The target was a bacterial PIN-like protein of the DUF5615 family. Its binding site combined a largely nonpolar patch, assembled from a helix, neighboring strands and loops, with a group of positively charged arginines.

The target sequence was: MRFLLDESADARLGFHMRSLGHDVAAIAVDFPASLADPEVLAIAHREHRILITDDRHFGELVFVRLHPHSSVIYLRLGKHAELPTKIGRLDHVLTHFADRLDQFLVVTRERVRVGGLAEE

The starting design was a helical minibinder of 91 residues: SEEEDEEEVEELFDELERILKESGNQELYGNIFYLLDIFEDDDPENDEEIEELMEEILEIVDDDVRELVEKFIKMMKKVLEMRRRRRRRRR

Here is the predicted structure of the unmutated complex.
Amino acid sequence: MRFLLDESADARLGFHMRSLGHDVAAIAVDFPASLADPEVLAIAHREHRILITDDRHFGELVFVRLHPHSSVIYLRLGKHAELPTKIGRLDHVLTHFADRLDQFLVVTRERVRVGGLAEE
Amino acid sequence: SEEEDEEEVEELFDELERILKESGNQELYGNIFYLLDIFEDDDPENDEEIEELMEEILEIVDDDVRELVEKFIKMMKKVLEMRRRRRRRRR
């Protein structure tokens, strides 16, 4: 699958995802510095990449500002989440929510909430 | 209790989500979804934004769901106040 790793997300998730055979672009490495969040969302949409982010601002852009988007995995795991936790929750999403990866997914330690008006 | 009131917030959201999906009201649905998201984060830094978003939602709400939205917001405010009391006691 094709992903875009936002600057807010743990860069080590990029290594993990690539080790599974995914195509991962990273804002921090593959793009000019200081891209604004609307620009990041637009890149993910244009390039058909699933955005991975820790920044709640993307929820505002998608749901309040109604910006076009492909798919977003928003990791809300807390300020002190360790890498194994981040990897475990991301792997859980890719395994159990594979048919919902065209939507906005809010991922916490305990659940995954799917946002959007799409039928379930 | 705080837990019981949080459960009621979830139940009210589920009812709103069903209604708004049926009506296709994307603007109201999106604002309510995002409000719940930042509310669930349980971070006092979010409180001002939560209150602002509540006001924005009440400005765009349709008459047919206004009572349910007001009930949802009222319950969230109750939970927020209980969180503030809990945090003060821990200091």

The binder's second helix supplied most of the interface. Its Y29 and F33 lay against target F63 and the stretch from R113 to L117, while its Y34 covered target G59, E60 and V64. Binder E10, D37, E40 and E49 formed salt bridges with the target's arginines. All structures and binding effects described here were computed rather than measured, and they may be mistaken.

With I38L/E40D/N46L, affinity for the target was predicted to increase. In the second helix, L38 rested against target R56 as isoleucine had, and the shorter D40 kept the salt bridge to target R113 but gave up R76. In the third helix, L46 could no longer hydrogen-bond to target R56, which also lost its polar links to binder Y34 and E49. Binder D41, however, gained a salt bridge to target R76. These exchanges did not clearly explain the gain, but the candidate became the best design so far, and all three mutations were carried forward.

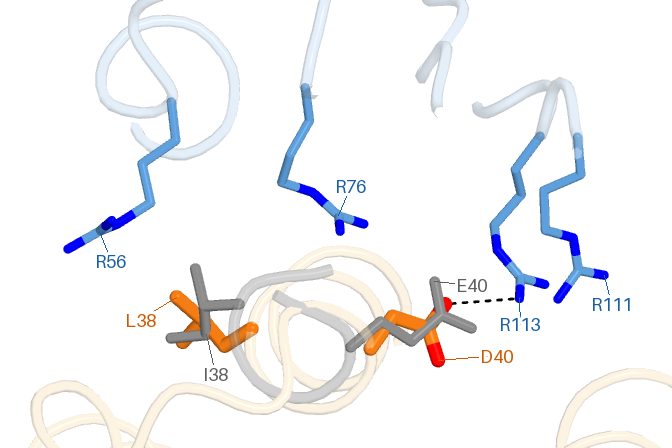
E40D and I38L are shown near target R56, R76, R111 and R113, with old side chains gray, new ones orange and target residues blue. Throughout, dashed lines are the polar contacts of just the one model drawn; a bond that most other predictions lack is treated as absent in the text.

The computed binding call for G30P/Y34V/D40R was a large loss. The binder could no longer be placed reliably on the target. Each mutation offered a plausible cause: proline disrupts helices, valine cannot span the surface that Y34 had covered, and arginine put a positive charge where D40 had paired with target R113.

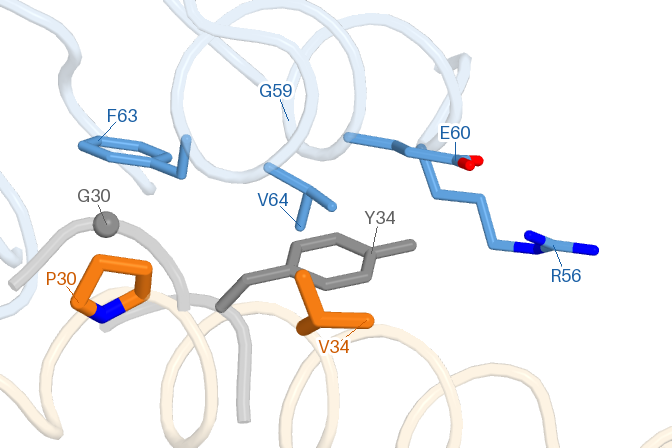
Y34V and G30P are shown with target G59, E60, F63 and V64.

When the binder took on F33A/L36N, its modelled engagement was severely impaired, and no dependable complex emerged. Binder F33 had sat among target F63, V106 and R113 to G115, with L36 also leaning on target R113. A methyl group and a polar amide probably left too little nonpolar surface to fill this central region.

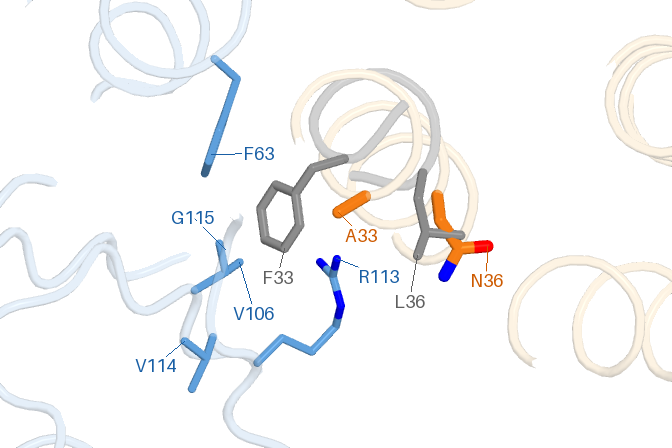
F33A and L36N are shown with target F63, V106 and R113 to G115.

With E10D/G30L/D37A, affinity was expected to decrease. D10, in the first helix, kept the salt bridges to target R111 and R113, but A37 lost the one to target R76. L30 pressed against target G59, E60 and F63, where glycine had only grazed F63. The binder shifted, its Y34 finding hydrogen bonds to the target backbone as its F33 parted from target F63. The new contacts apparently did not repay those lost.

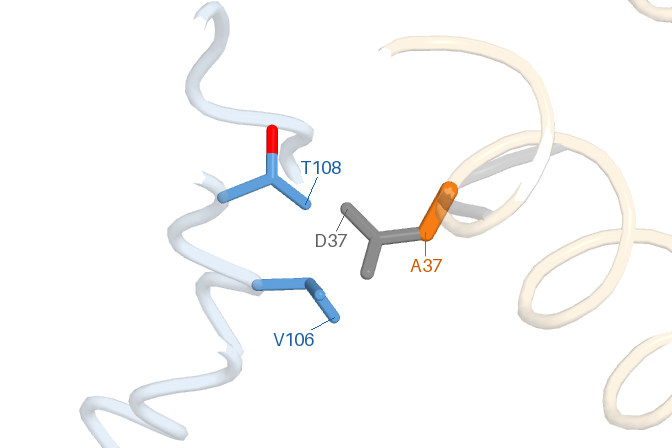
D37A is shown near target V106 and T108, with the earlier binder laid onto the new pose.

The predicted effect of E10W/E17R/N31M on binding was essentially no change. W10 lay against target R111 and R113 in place of the salt bridges, R17 paired with target E120, and position 31 remained marginal. Aromatic rings associate well with arginine, so this packing or the new ion pair may have offset the lost charge. The mutations were not retained.

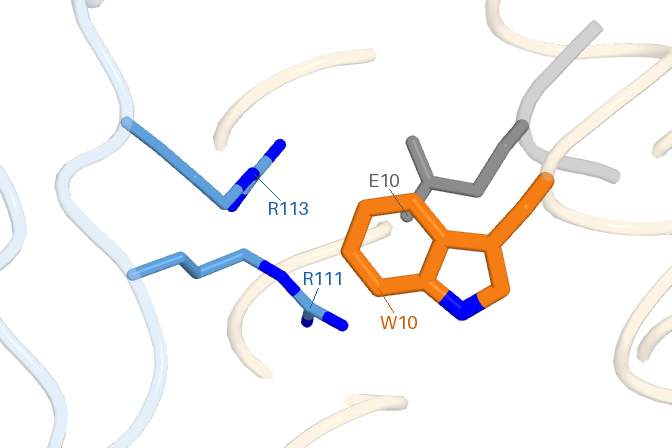
E10W is shown beside target R111 and R113.

Once the binder carried E10D/D41W, its predicted engagement was greatly weakened. D10 held target R113 but lost R111. W41 lay against target R76 and hydrogen-bonded to target Y74, forfeiting its salt bridge, although binder D40 picked one up with R76. Lost charge pairing or the bulk of the indole may have mattered, but the contacts did not account for so large a drop.

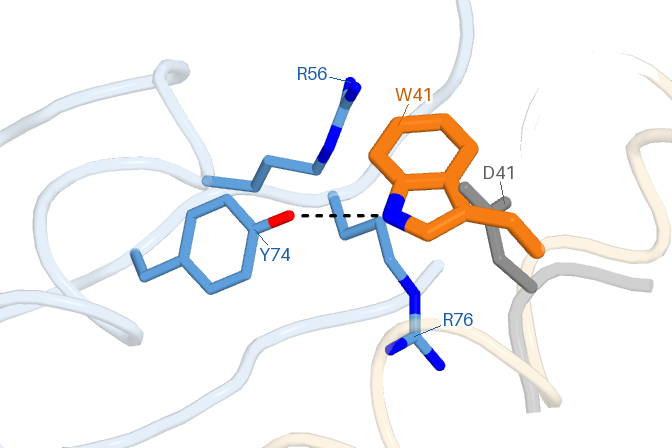
D41W is shown with target R56, Y74 and R76.

In the case of G30Y/D37E/E49Y, affinity was predicted to fall sharply. Y30 reached target F63 and L66, E37 bridged target R76 and R113, and Y49 removed a negative charge from beside target E60. All this looked favorable, yet binder D41 lost its salt bridge to target R76, and binder Q26 left target L66. The larger side chains may have displaced useful neighbors, though the contacts gave no clear explanation.

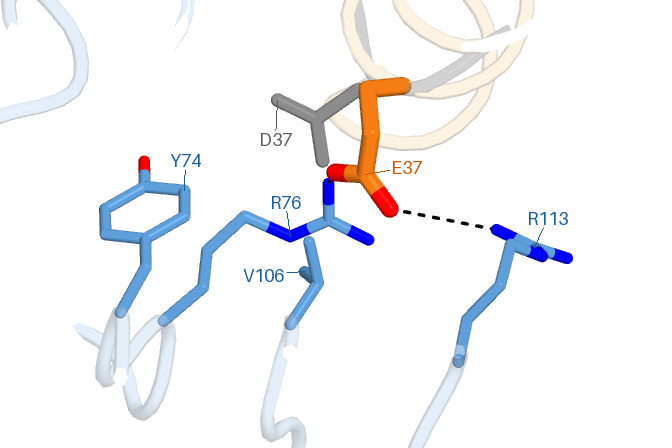
D37E is shown with target Y74, R76, V106 and R113.

The computed verdict on F33R/E49H was a heavy loss of binding, with no trustworthy arrangement of the partners. H49 removed an acid near target E60, but R33 put a charge where the phenyl ring had nestled against target F63 and V106. The cost of drawing that charge out of water seemed the likelier cause.

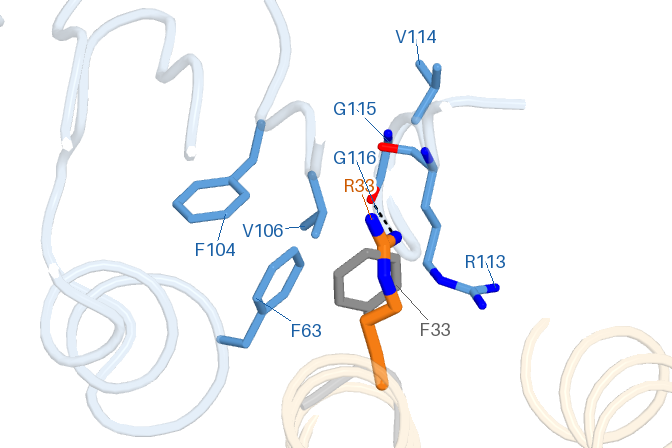
F33R is shown with target F63, F104, V106 and R113 to G116.

When the binder took on F33A/Y34F/L36F, its engagement was expected to suffer badly, and its position became uncertain. F34 kept the ring that had covered target G59, E60 and V64, and F36 added one where leucine had met target R113. Neither rescued the candidate, which suggested that aromatic bulk nearby could not stand in for F33.

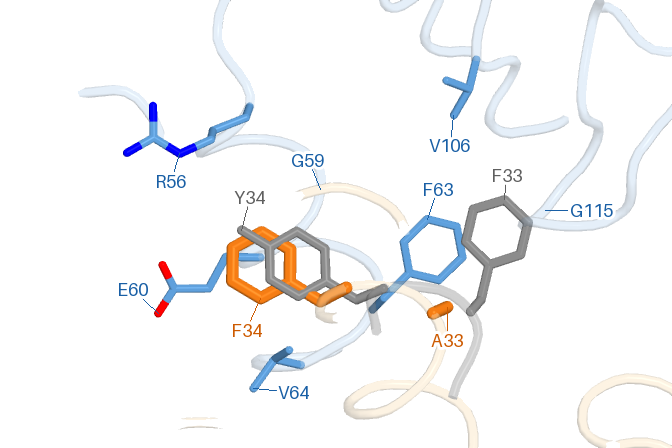
Y34F and F33A are shown with target E60, F63, V64 and V106.

With G30M/F33I, predicted affinity dropped steeply, and no binding geometry could be assigned with confidence. Isoleucine kept position 33 nonpolar, but its short, branched shape may not have spanned the space between target F63 and R113. Methionine could equally have crowded target F63 where glycine had left room.

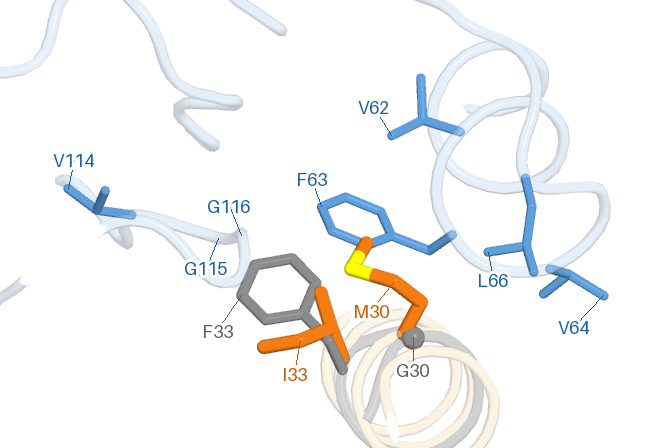
F33I and G30M are shown near target F63, L66 and V114 to G116, with the variant laid onto the earlier design's pose.

The binding prediction for Q26F/Y29L was a large loss. At the start of the second helix, F26 kept contact with target L117 and traded L66 for A118. L29 also reached target L117, but lacked the tyrosine's packing against target F63 and G116 and its hydrogen bond to the G116 backbone. Greater hydrophobicity apparently could not replace the reach and polar bonding of the original pair.

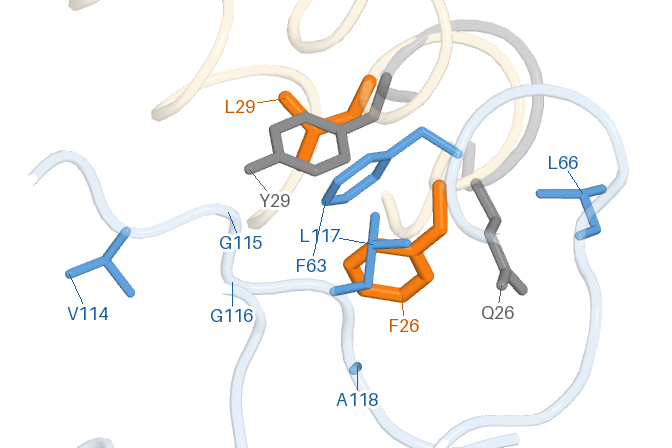
Y29L and Q26F are shown with target F63, L66 and G116 to A118.

When the binder acquired L20M/Q26P/L46M, its modelled engagement was impaired. M20 remained at the fringe of target L117, while binder M46 and D43 both gained contact with target R56. P26, however, lost target L66 and scarcely reached L117. Loosening this end of the second helix probably outweighed the additions at the other.

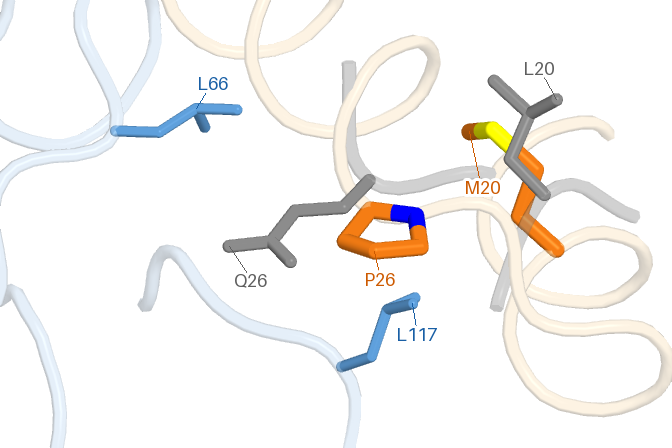
Q26P and L20M are shown with target L66 and L117.

In the case of E10D/Y29H/L38Y, affinity was expected to decline greatly, and the complex could not be modelled convincingly. Histidine probably could not reproduce the reach of Y29 to target F63 and G116. The shorter acid near target R111 and the larger ring beside target R56 may also have contributed.

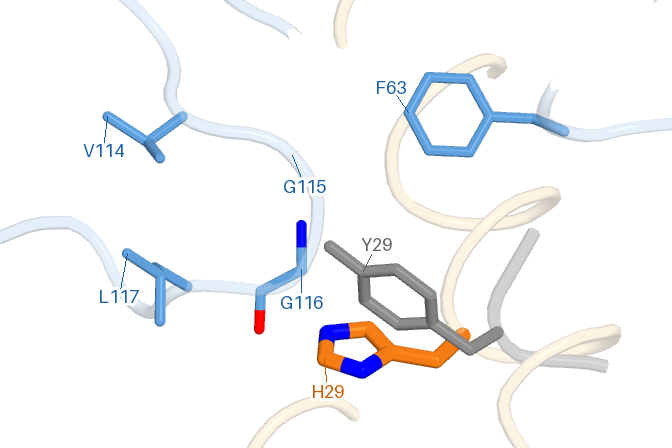
Y29H is shown with target F63 and V114 to L117.

The computed call for E27L/G30A/D40S was a major loss of binding, leaving the binder's placement unresolved. Serine removed the charge that had paired with target R113. E27 and G30 had only brushed target L66 and F63, respectively, although a glycine with little contact can still matter by leaving space.

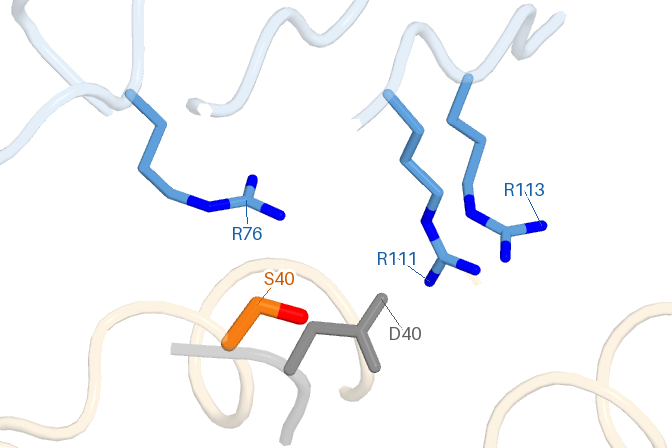
D40S is shown with target R76, R111 and R113.

Once the binder carried K21E/G30A, its predicted engagement deteriorated sharply, again without a reliable complex. K21, in the first helix, had hydrogen-bonded to the backbone of target G116 and lain along L117. Glutamate could not donate such a bond and might have been repelled by target E120. G30A, shared with the preceding candidate, was also suspect.

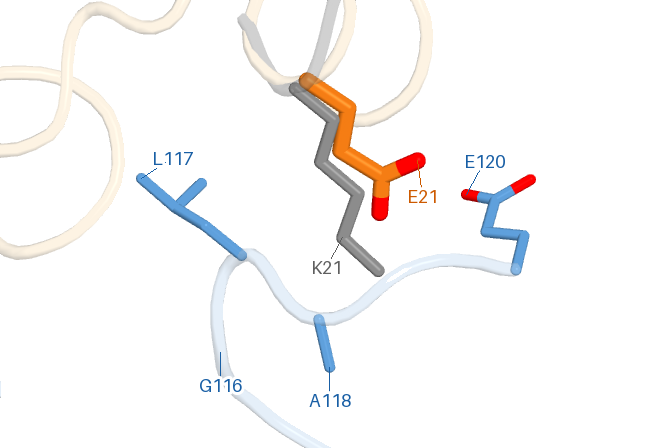
K21E is shown near target G116, L117 and E120, with the variant laid onto the earlier design's pose.

With Q26M/Y34M, affinity was predicted to decrease substantially. M26 lost the glutamine's close fit against target L66 and L117, and M34 retained target E60 but not G59 or V64. Binder Y29 and F33 also lost some packing, which suggested that the flexible methionines seated the whole helix less well.

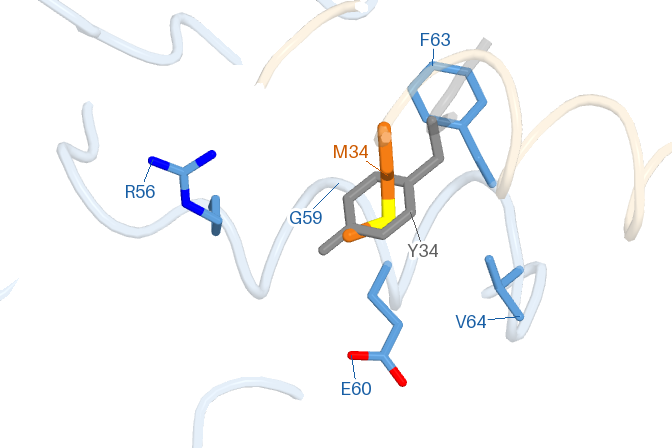
Y34M is shown with target G59, E60, F63 and V64.

The computed binding call for L36I/M76I was a gain. I36 leaned on target R113 as leucine had, while position 76, in the binder's fourth helix, had no persistent contact with the target before or after. Binder D37 added a backbone hydrogen bond to target R76. A subtle adjustment of helix packing was a possible cause, but neither mutation could be credited alone. Both were kept in what became the best design so far.

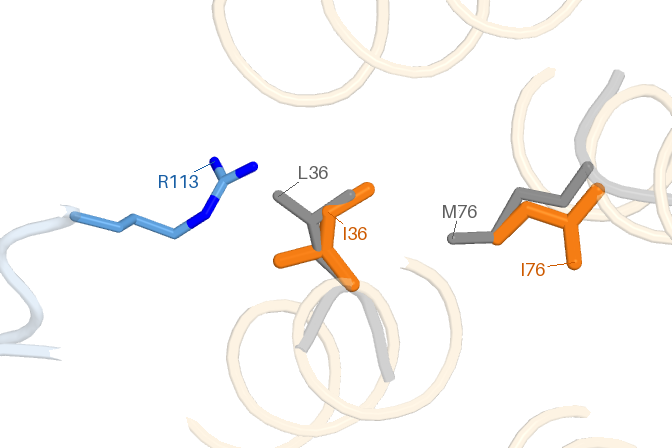
L36I and M76I are shown with target R113.

When that binder took on D37M/D41A, its engagement was predicted to weaken. Both aspartates had formed salt bridges with target R56 and R76. M37 spread across target R56, G59, Y74 and V106, A41 still touched target R76, and binder E49 regained its pairing with target R56. Even so, nonpolar packing seemed a poor exchange for acids between these arginines, and the candidate was set aside.

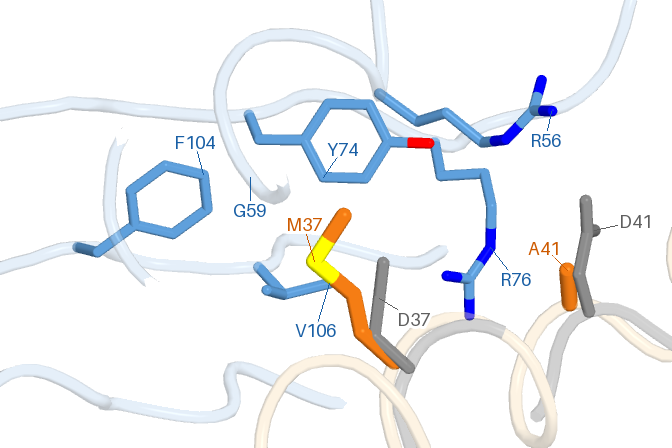
D37M and D41A are shown with target R56, Y74, R76 and V106.

The best design overall carried L36I/I38L/E40D/N46L/M76I. It was predicted to bind better than the starting design, and its interface was modelled with confidence.

Its sequence was: SEEEDEEEVEELFDELERILKESGNQELYGNIFYLIDLFDDDDPELDEEIEELMEEILEIVDDDVRELVEKFIKMIKKVLEMRRRRRRRRR

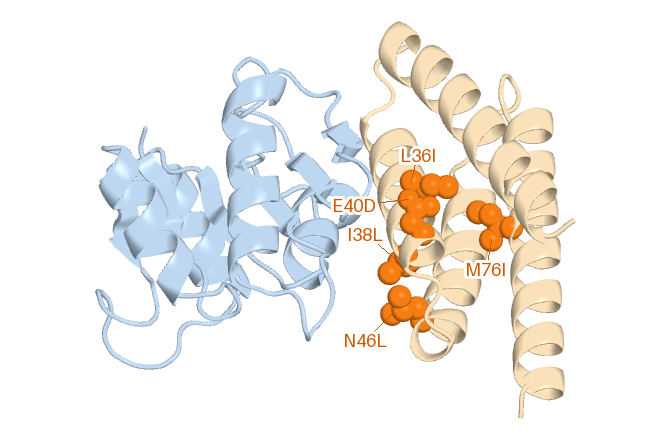
The final complex is shown with the target pale blue, the binder pale orange and the side chains that differ from the start as orange spheres.

Because mutations always came in groups, the preferences of single positions remained inferences. The predictions favored a binder helix presenting an aromatic core: F33 among target F63, V106 and R113 to G115, Y29 reaching the backbone of target G116, and Y34 over the target helix. Every candidate that replaced one of these fared far worse. Around them, the favored binder kept glycine at 30, K21 and Q26 against target L117, and aliphatic side chains at 36 and 38 against target R113 and R56.

Toward the target's arginines, the predictions favored acids, with binder D37 and D41 facing target R56 and R76, and binder E10 and D40 facing target R111 and R113, although tryptophan at 10 was tolerated in one combination. They argued against shrinking or charging the aromatic core, enlarging position 30, placing proline in the contact helix, and removing its aspartates, even when the replacement appeared to touch more of the target.